Designing a minibinder for a Bacillales HTH luxR-type domain

The surface that the binder covers on this target, an HTH luxR-type domain-containing protein from Bacillales, is a mostly helical patch of leucine and phenylalanine side chains, bordered by charged residues and short loops. The binder is a helical minibinder of 93 residues. All complexes described here are models, and the binding outcomes are predicted from them, not measured.

Target sequence: MVEACELSEREKQILDALIRGMSTKELALSLHISAYTVQDHIKSIFVKTGVSSRRDLVWRLFSRFGVV

Starting binder sequence: SPAERKFARLQRALDEVERLVEASKGQPPAERMDTLKKLMVEIFSLSLVVDELPIKDKRAVRRFRRQVKRTFQQAFRMHGEAAVKHAALLAQQ

This is the structural model for those sequences.
């Protein structure tokens, strides 16, 4: 249970890219994996962070630490 | 206990992140921006893990969370400063 919330190294890479505004297509090309696989990683990030959208993810990250 | 060992690991990781945030001052602005963004992601990841740990010492958890917030705010501010310097350098080209 506890370890289910820890982001993997690949998930941290994808999160960083999402914050930078990279599209799923750009990510897939950059990482040499399918867009489908990228979407699976994004879904995992959403589950682990408790959000339902990319916009909510970005908001949750910055609002959590009082910078917005 | 397993939770306490993991908490100690989180504390060491946060201390290292804090050191790396400070060390980024030695990098060129574009590189510094990249470094600081990755470190903010690391800090966020650490905060998710600690929220799931059943740590009995609530004062230690509060200290850890304060350090998380402080380190993230520092990285965020420094990233903004580096972005201004980077834009200024690009304008000179």
């Amino acid at each position: 249970m506890v370890e289910a919330c820890e982001l993997s190294e690949r998930e941290k890479q994808i999160l960083d890219a999402l914050i930078r505004g990279m599209s799923t297509k750009e990510l897939a090309l950059s990482l040499h994996i399918s867009a489908y696989t990228v979407q699976d990683h994004i879904k995992s990030i959403f589950v682990k962070t408790g959000v339902s959208s990319r916009r909510d993810l970005v908001w949750r990250l910055f609002s959590r630490f009082g910078v917005v | 206990s397993p939770a306490e060992r993991k908490f100690a690991r989180l504390q060491r990781a946060l201390d290292e992140v804090e050191r790396l945030v400070e060390a980024s001052k030695g990098q060129p602005p574009a590189e510094r921006m990249d470094t600081l963004k990755k470190l903010m992601v690391e800090i966020f990841s650490l905060s998710l893990v600690v929220d799931e740990l059943p740590i009995k010492d609530k004062r230690a958890v509060r200290r850890f969370r304060r350090q998380v917030k402080r380190t993230f705010q520092q990285a965020f501010r420094m990233h903004g400063e580096a972005a201004v310097k980077h834009a200024a350098l690009l304008a000179q080209q």

The binder's second helix supplies most of the interface, setting Phe44 among target Leu15, Thr49, Leu61, Arg64 and Phe65. Its third helix covers target Phe62, Phe65 and Val67, while its first reaches glutamates near the target's N terminus. Each variant is compared with the reference, the best design up to that point, which is initially the starting sequence. All substitutions are in the binder.

K6Y replaces a first-helix lysine that forms salt bridges with target Glu3 and Glu6. The substitution is computed to be unfavorable and is set aside. The model cannot place this variant reliably, but a neutral tyrosine presumably forfeits the attraction to this acidic edge.

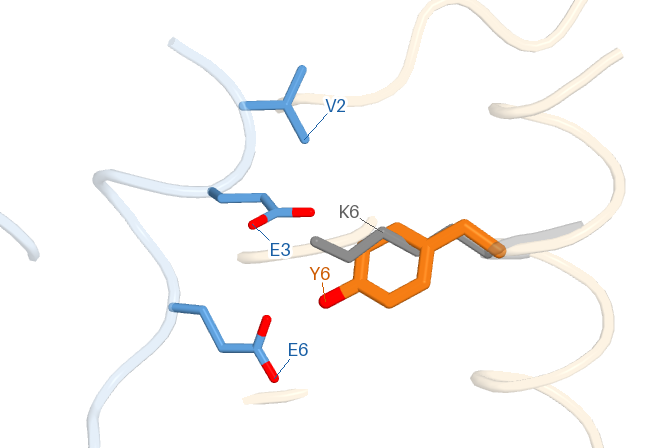
K6Y overlaid on the reference pose, with the old side chain in gray, the new one in orange, and target Val2, Glu3 and Glu6 in blue. These views use one predicted model apiece and draw its polar contacts as dashes; the description keeps to bonds found in a majority of the models.

F72N and F76L change two rings on the third helix. Both lie against target Phe62 and Val67, and binder Phe72 also meets target Leu61 and Phe65. The pair is computed to be unfavorable, so the reference stands. No dependable pose emerges. A polar asparagine and a smaller leucine probably cover this nonpolar patch less well, though their effects cannot be separated.

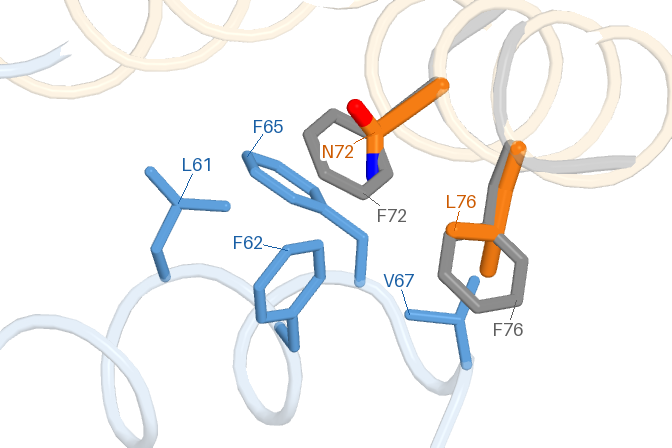
F72N and F76L on the reference pose, beside target Leu61, Phe62, Phe65 and Val67.

K37I alters a second-helix lysine that only grazes target Asp16, Ile19 and Arg20. It is computed to be strongly favorable and becomes the reference. The isoleucine rests against all three residues. Binder Met40 also reaches target Phe62 and binder Leu48 reaches target Thr49, while binder Ser47 loses a backbone hydrogen bond to target Arg64. The likely benefit is nonpolar cover for target Ile19, along with removal of a positive charge near target Arg20.

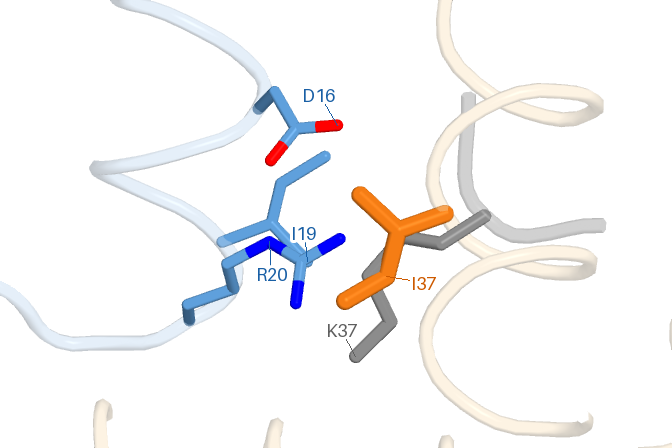
K37I with target Asp16, Ile19 and Arg20.

V41I, E52S and H86L come together. On the second helix, Val41 contacts target Lys12, Leu15 and Asp16, and Glu52 contacts target Cys5; His86 on the third has no lasting target contact. Computed to be strongly favorable, all three are carried forward. Binder Ile41 adds target Ile19, Ser52 keeps target Cys5, and Leu86 stays off the interface. Binder Lys38 gains a salt bridge to target Asp16, though several contacts gained with K37I lapse. Shedding a negative charge near the target's acidic N terminus may help, but no single substitution can be credited.

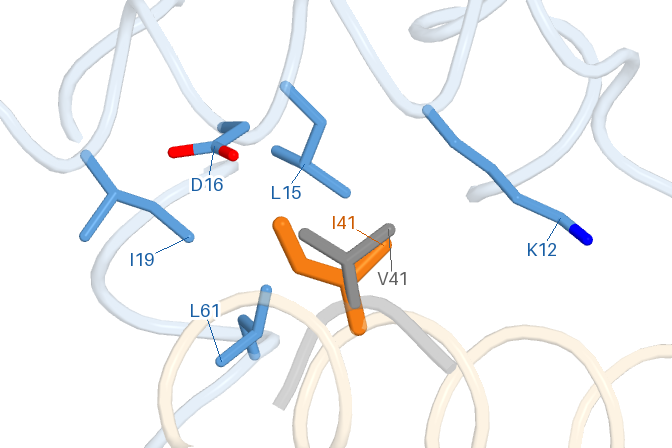
V41I among target Lys12, Leu15, Asp16, Ile19 and Leu61.

I37L, E42L and F44D all fall on the second helix. Ile37 touches target Ile19, Glu42 pairs with target Lys12, and Phe44 fills the central site around target Leu15, Leu61 and Phe65. This variant is computed to be strongly unfavorable and is dropped. It has no reliable pose. Putting a carboxylate in the nonpolar center is a plausible cause, as is losing the salt bridge.

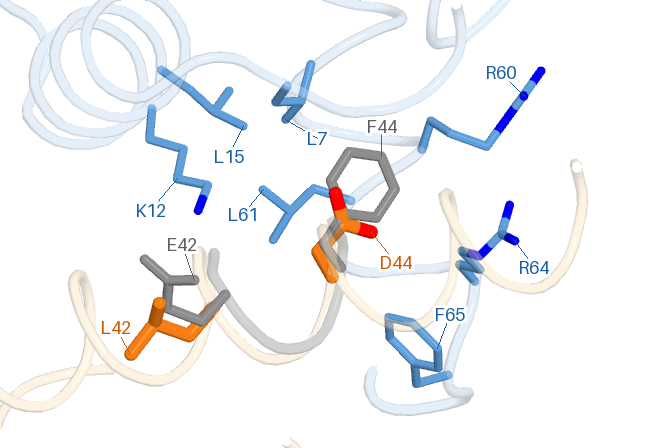
F44D and E42L on the reference pose, near target Lys12, Leu15, Leu61, Arg64 and Phe65.

I41W, V49Y and D51Y put aromatic rings along the same helix. Ile41 sits against target Lys12, Leu15, Asp16 and Ile19, Val49 touches target Glu6, and Asp51 pairs with target Arg64. The set is computed to be strongly unfavorable and is not kept. The binder's placement becomes uncertain, perhaps because the rings crowd the interface and tyrosine cannot replace the ion pair.

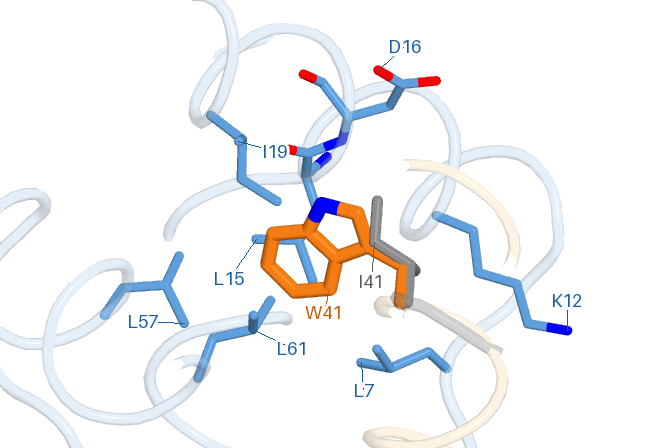
I41W on the reference pose, facing target Lys12, Leu15, Asp16, Ile19 and Leu61.

L48R, Q73R and F76H span two helices. Leu48 contacts target Leu7, Gln73 hydrogen bonds to the backbone of target Phe65 and touches Val67, and Phe76 covers target Phe62 and Val67. Together they are computed to be strongly unfavorable, leaving the reference in place. There is no trustworthy pose, but charged or polar groups at positions 48 and 76 seem poorly matched to those nonpolar partners.

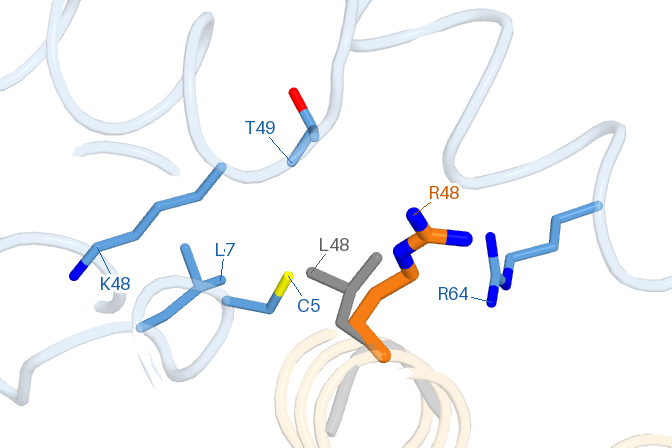
L48R on the reference pose, near target Cys5, Leu7, Lys48, Thr49 and Arg64.

L53N changes a binder loop residue with no persistent target contact in the reference. It is computed to be about neutral and is not adopted. The asparagine also stays clear of the target. The pose shifts, bringing binder Met40 onto target Leu61, Phe62 and Phe65 as binder Phe72 leaves the first two, a movement the local contacts do not explain.

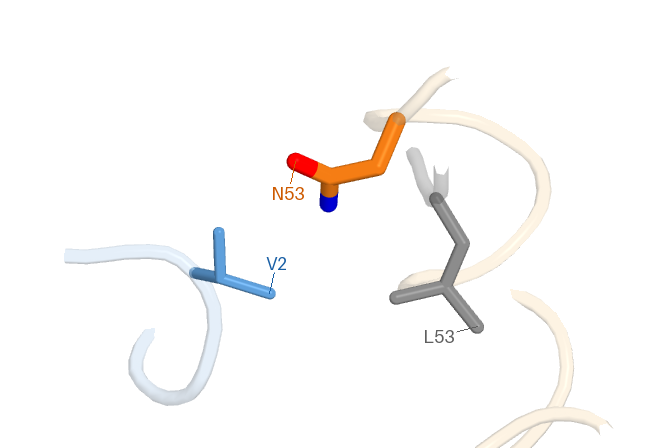
L53N near target Val2, with the reference binder overlaid on the new pose.

L53E and F76Y combine that loop position with the ring that covers target Phe62 and Val67. The result is computed to be essentially unchanged, and the reference stays. Binder Glu53 makes no steady contact, while Tyr76 keeps both partners, suggesting that this site has room for a hydroxyl on the ring.

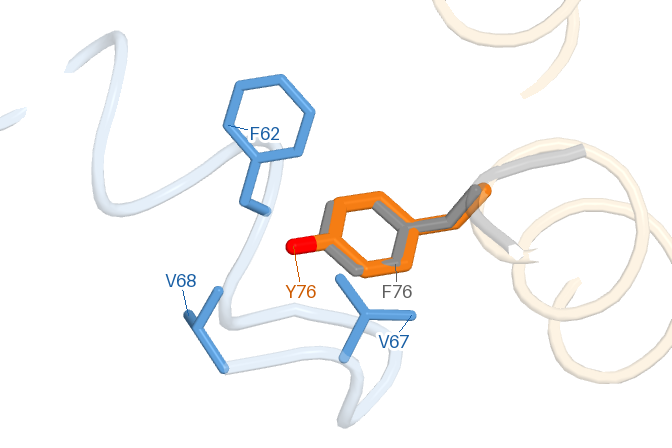
F76Y beside target Phe62, Val67 and Val68.

I41L and L48E alter the isoleucine lying across target Lys12, Leu15, Asp16 and Ile19 and the leucine touching target Leu7. The combination is computed to be strongly unfavorable and is discarded. Its pose is uncertain. Burying glutamate against a leucine is probably costly, although the changed branching at position 41 may contribute.

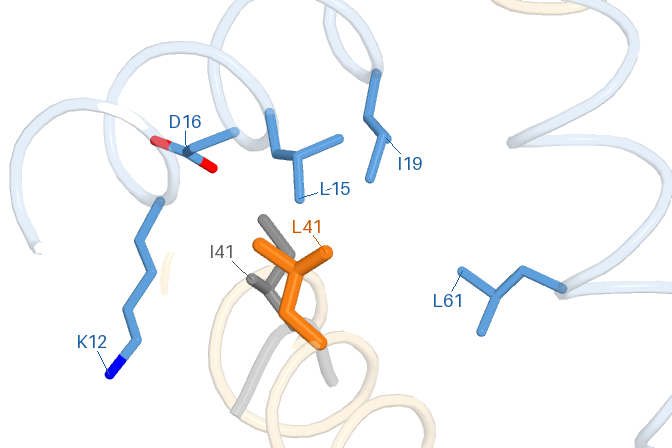
I41L with target Lys12, Leu15, Asp16, Ile19 and Leu61.

K6D, E42D and F76L involve all three helices. Lys6 pairs with target Glu6, Glu42 pairs with target Lys12, and Phe76 rests on target Phe62 and Val67. Computed to be strongly unfavorable, the variant is set aside. Without a dependable model, three explanations remain open: an acid now faces an acid, the shorter Asp42 may miss its partner, and a ring is lost.

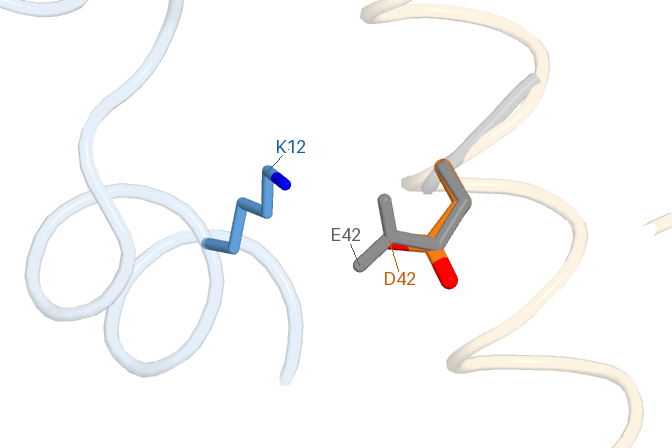
E42D on the reference pose, opposite target Lys12.

K69V shortens a third-helix lysine that lies against target Phe65. The change is computed to be unfavorable, so lysine remains. Valine hardly reaches the ring, and several contacts elsewhere rearrange. The lysine's long hydrocarbon stem probably provides useful packing.

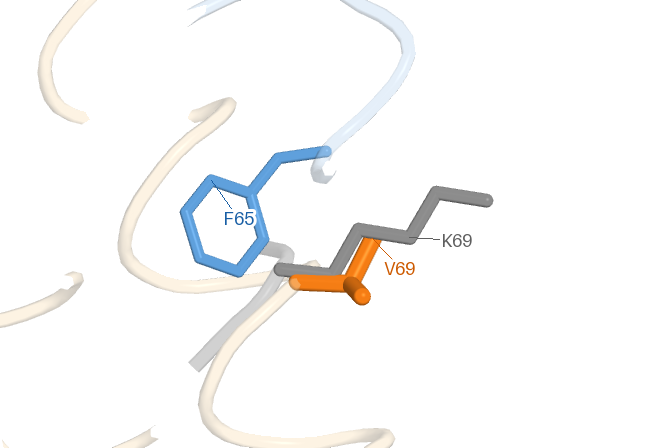
K69V next to target Phe65.

I41V and V68A trim two side chains. Ile41 contacts target Lys12, Leu15, Asp16 and Ile19, and Val68 on the third helix contacts target Phe65. This pair is computed to be favorable and becomes the reference. Binder Val41 gives up target Ile19, and Ala68 only brushes target Phe65, which binder Ile43 now meets. Binder Asp34 gains a backbone hydrogen bond to target Arg20, while Lys38 and Ser47 each lose a polar contact with the target. The smaller side chains may let the helices settle differently. The return to valine also cautions against crediting V41I for the earlier gain.

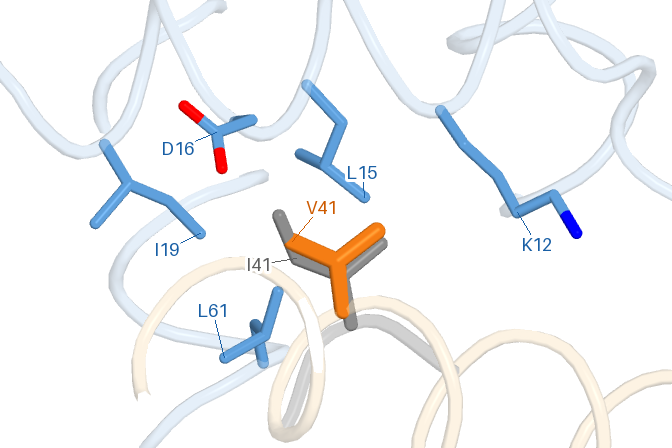
I41V among target Lys12, Leu15, Asp16, Ile19 and Leu61.

K38E, S47T and F72W change a lysine close to the like-charged target Arg20, a serine skimming target Arg64 and Phe65, and the ring on target Leu61, Phe62, Phe65 and Val67. The trio is computed to be strongly unfavorable and is not retained. Binder Glu38 forms no salt bridge, Thr47 meets target Arg64 as binder Phe44 loses it, and both Trp72 and Gln73 lose target Val67. Added bulk at positions 47 and 72 may disturb neighboring packing.

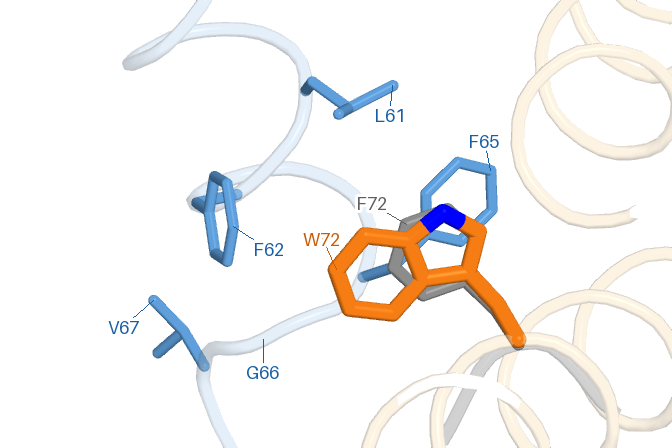
F72W against target Leu61, Phe62, Phe65, Gly66 and Val67.

L48A and K69R replace the binder residues that touch target Leu7 and Phe65, respectively. They are computed to be strongly unfavorable, and the reference holds. Arg69 keeps its partner, but Ala48 loses target Leu7, which binder Phe44 now reaches. The missing leucine bulk is the likelier cause, though it is not tested alone.

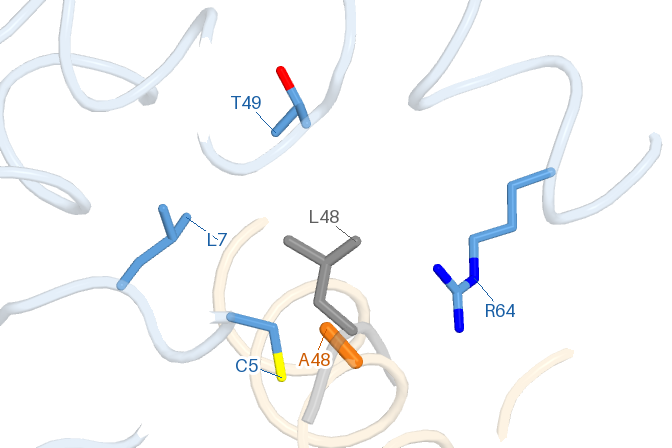
L48A near target Cys5, Leu7, Thr49 and Arg64.

D51L replaces the second-helix aspartate paired with target Arg64. It is computed to be unfavorable, so aspartate stays. Leucine makes only glancing contact with the arginine, and a new contact between binder Leu53 and target Val2 apparently does not make up for the salt bridge.

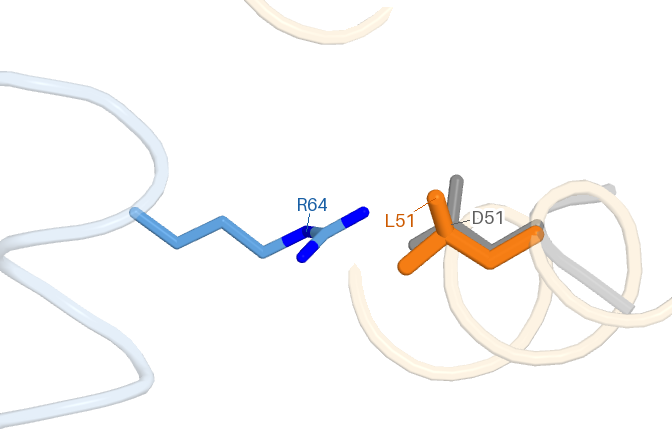
D51L opposite target Arg64.

K38N, V41S and S47V lie along the second helix. Lys38 is near target Arg20, Val41 contacts target Lys12, Leu15 and Asp16, and Ser47 skims target Arg64 and Phe65. This set is computed to be strongly unfavorable and is dropped. Binder Asn38 makes little contact, Val47 gains target Phe65, and Ser41 retains only target Leu15. Thinner nonpolar packing at position 41 is a reasonable suspect.

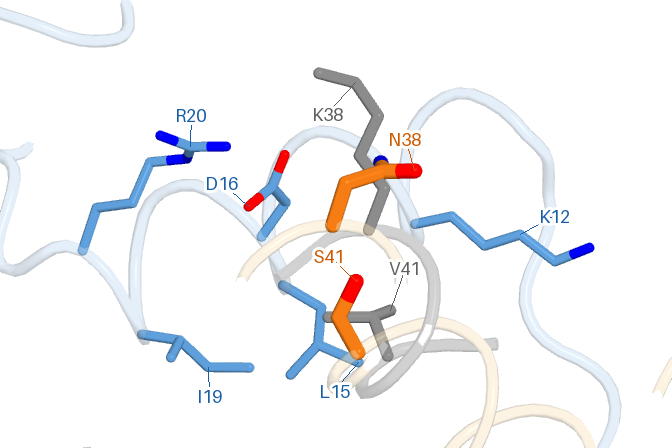
V41S and K38N with target Lys12, Leu15, Asp16, Ile19 and Arg20.

D51E and F72W enlarge the acid paired with target Arg64 and the ring on target Leu61, Phe62, Phe65 and Val67. The variant is computed to be strongly unfavorable and is not kept. Binder Glu51 preserves the salt bridge, while Trp72 and Gln73 again lose target Val67. The recurrence suggests that tryptophan fits poorly, although neither variant isolates it.

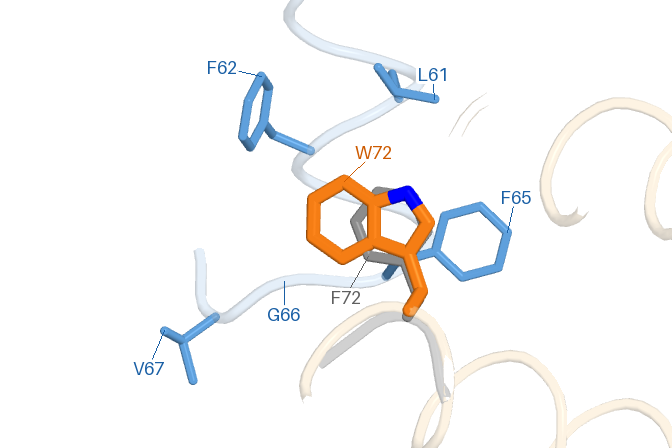
F72W beside target Leu61, Phe62, Phe65, Gly66 and Val67.

The best design overall carries K37I, E52S, V68A and H86L. Its binding is computed to be far more favorable than that of the start, and its interface is modeled with confidence.

Final binder sequence: SPAERKFARLQRALDEVERLVEASKGQPPAERMDTLIKLMVEIFSLSLVVDSLPIKDKRAVRRFRRQAKRTFQQAFRMHGEAAVKLAALLAQQ

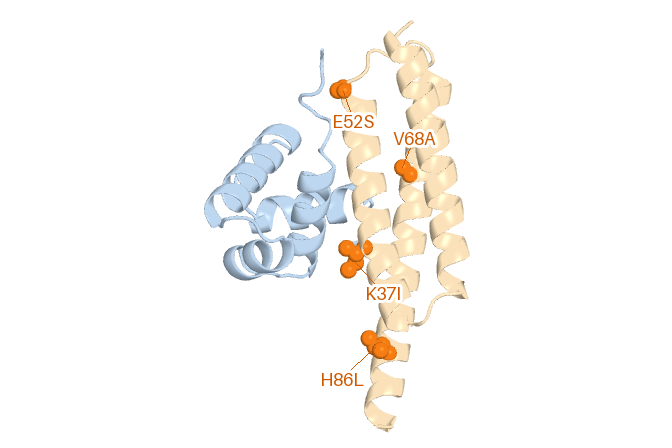
The whole final complex, with the target in pale blue, the binder in pale orange, and the K37I, E52S, V68A and H86L side chains as orange spheres.

The predictions favor a nonpolar stripe along the binder's second helix: isoleucine at 37, the clearest single gain, valine or isoleucine at 41, phenylalanine at 44 and leucine at 48. On the third helix they favor phenylalanine at 72, phenylalanine or tyrosine at 76, and the long lysine at 69, together covering target Phe62, Phe65 and Val67. Around this core they favor complementary charges, with binder Lys6 facing target Glu6, binder Asp51 facing target Arg64 and, less certainly, binder Glu42 facing target Lys12. Binder Ser52, Ala68 and Leu86 are supported only in combination, and loop position 53 appears tolerant. Judging from grouped substitutions, the things to avoid are polar or charged side chains at 41, 44, 48 and 72, alanine at 48, leucine or histidine at 76, and tryptophan at 41 or 72.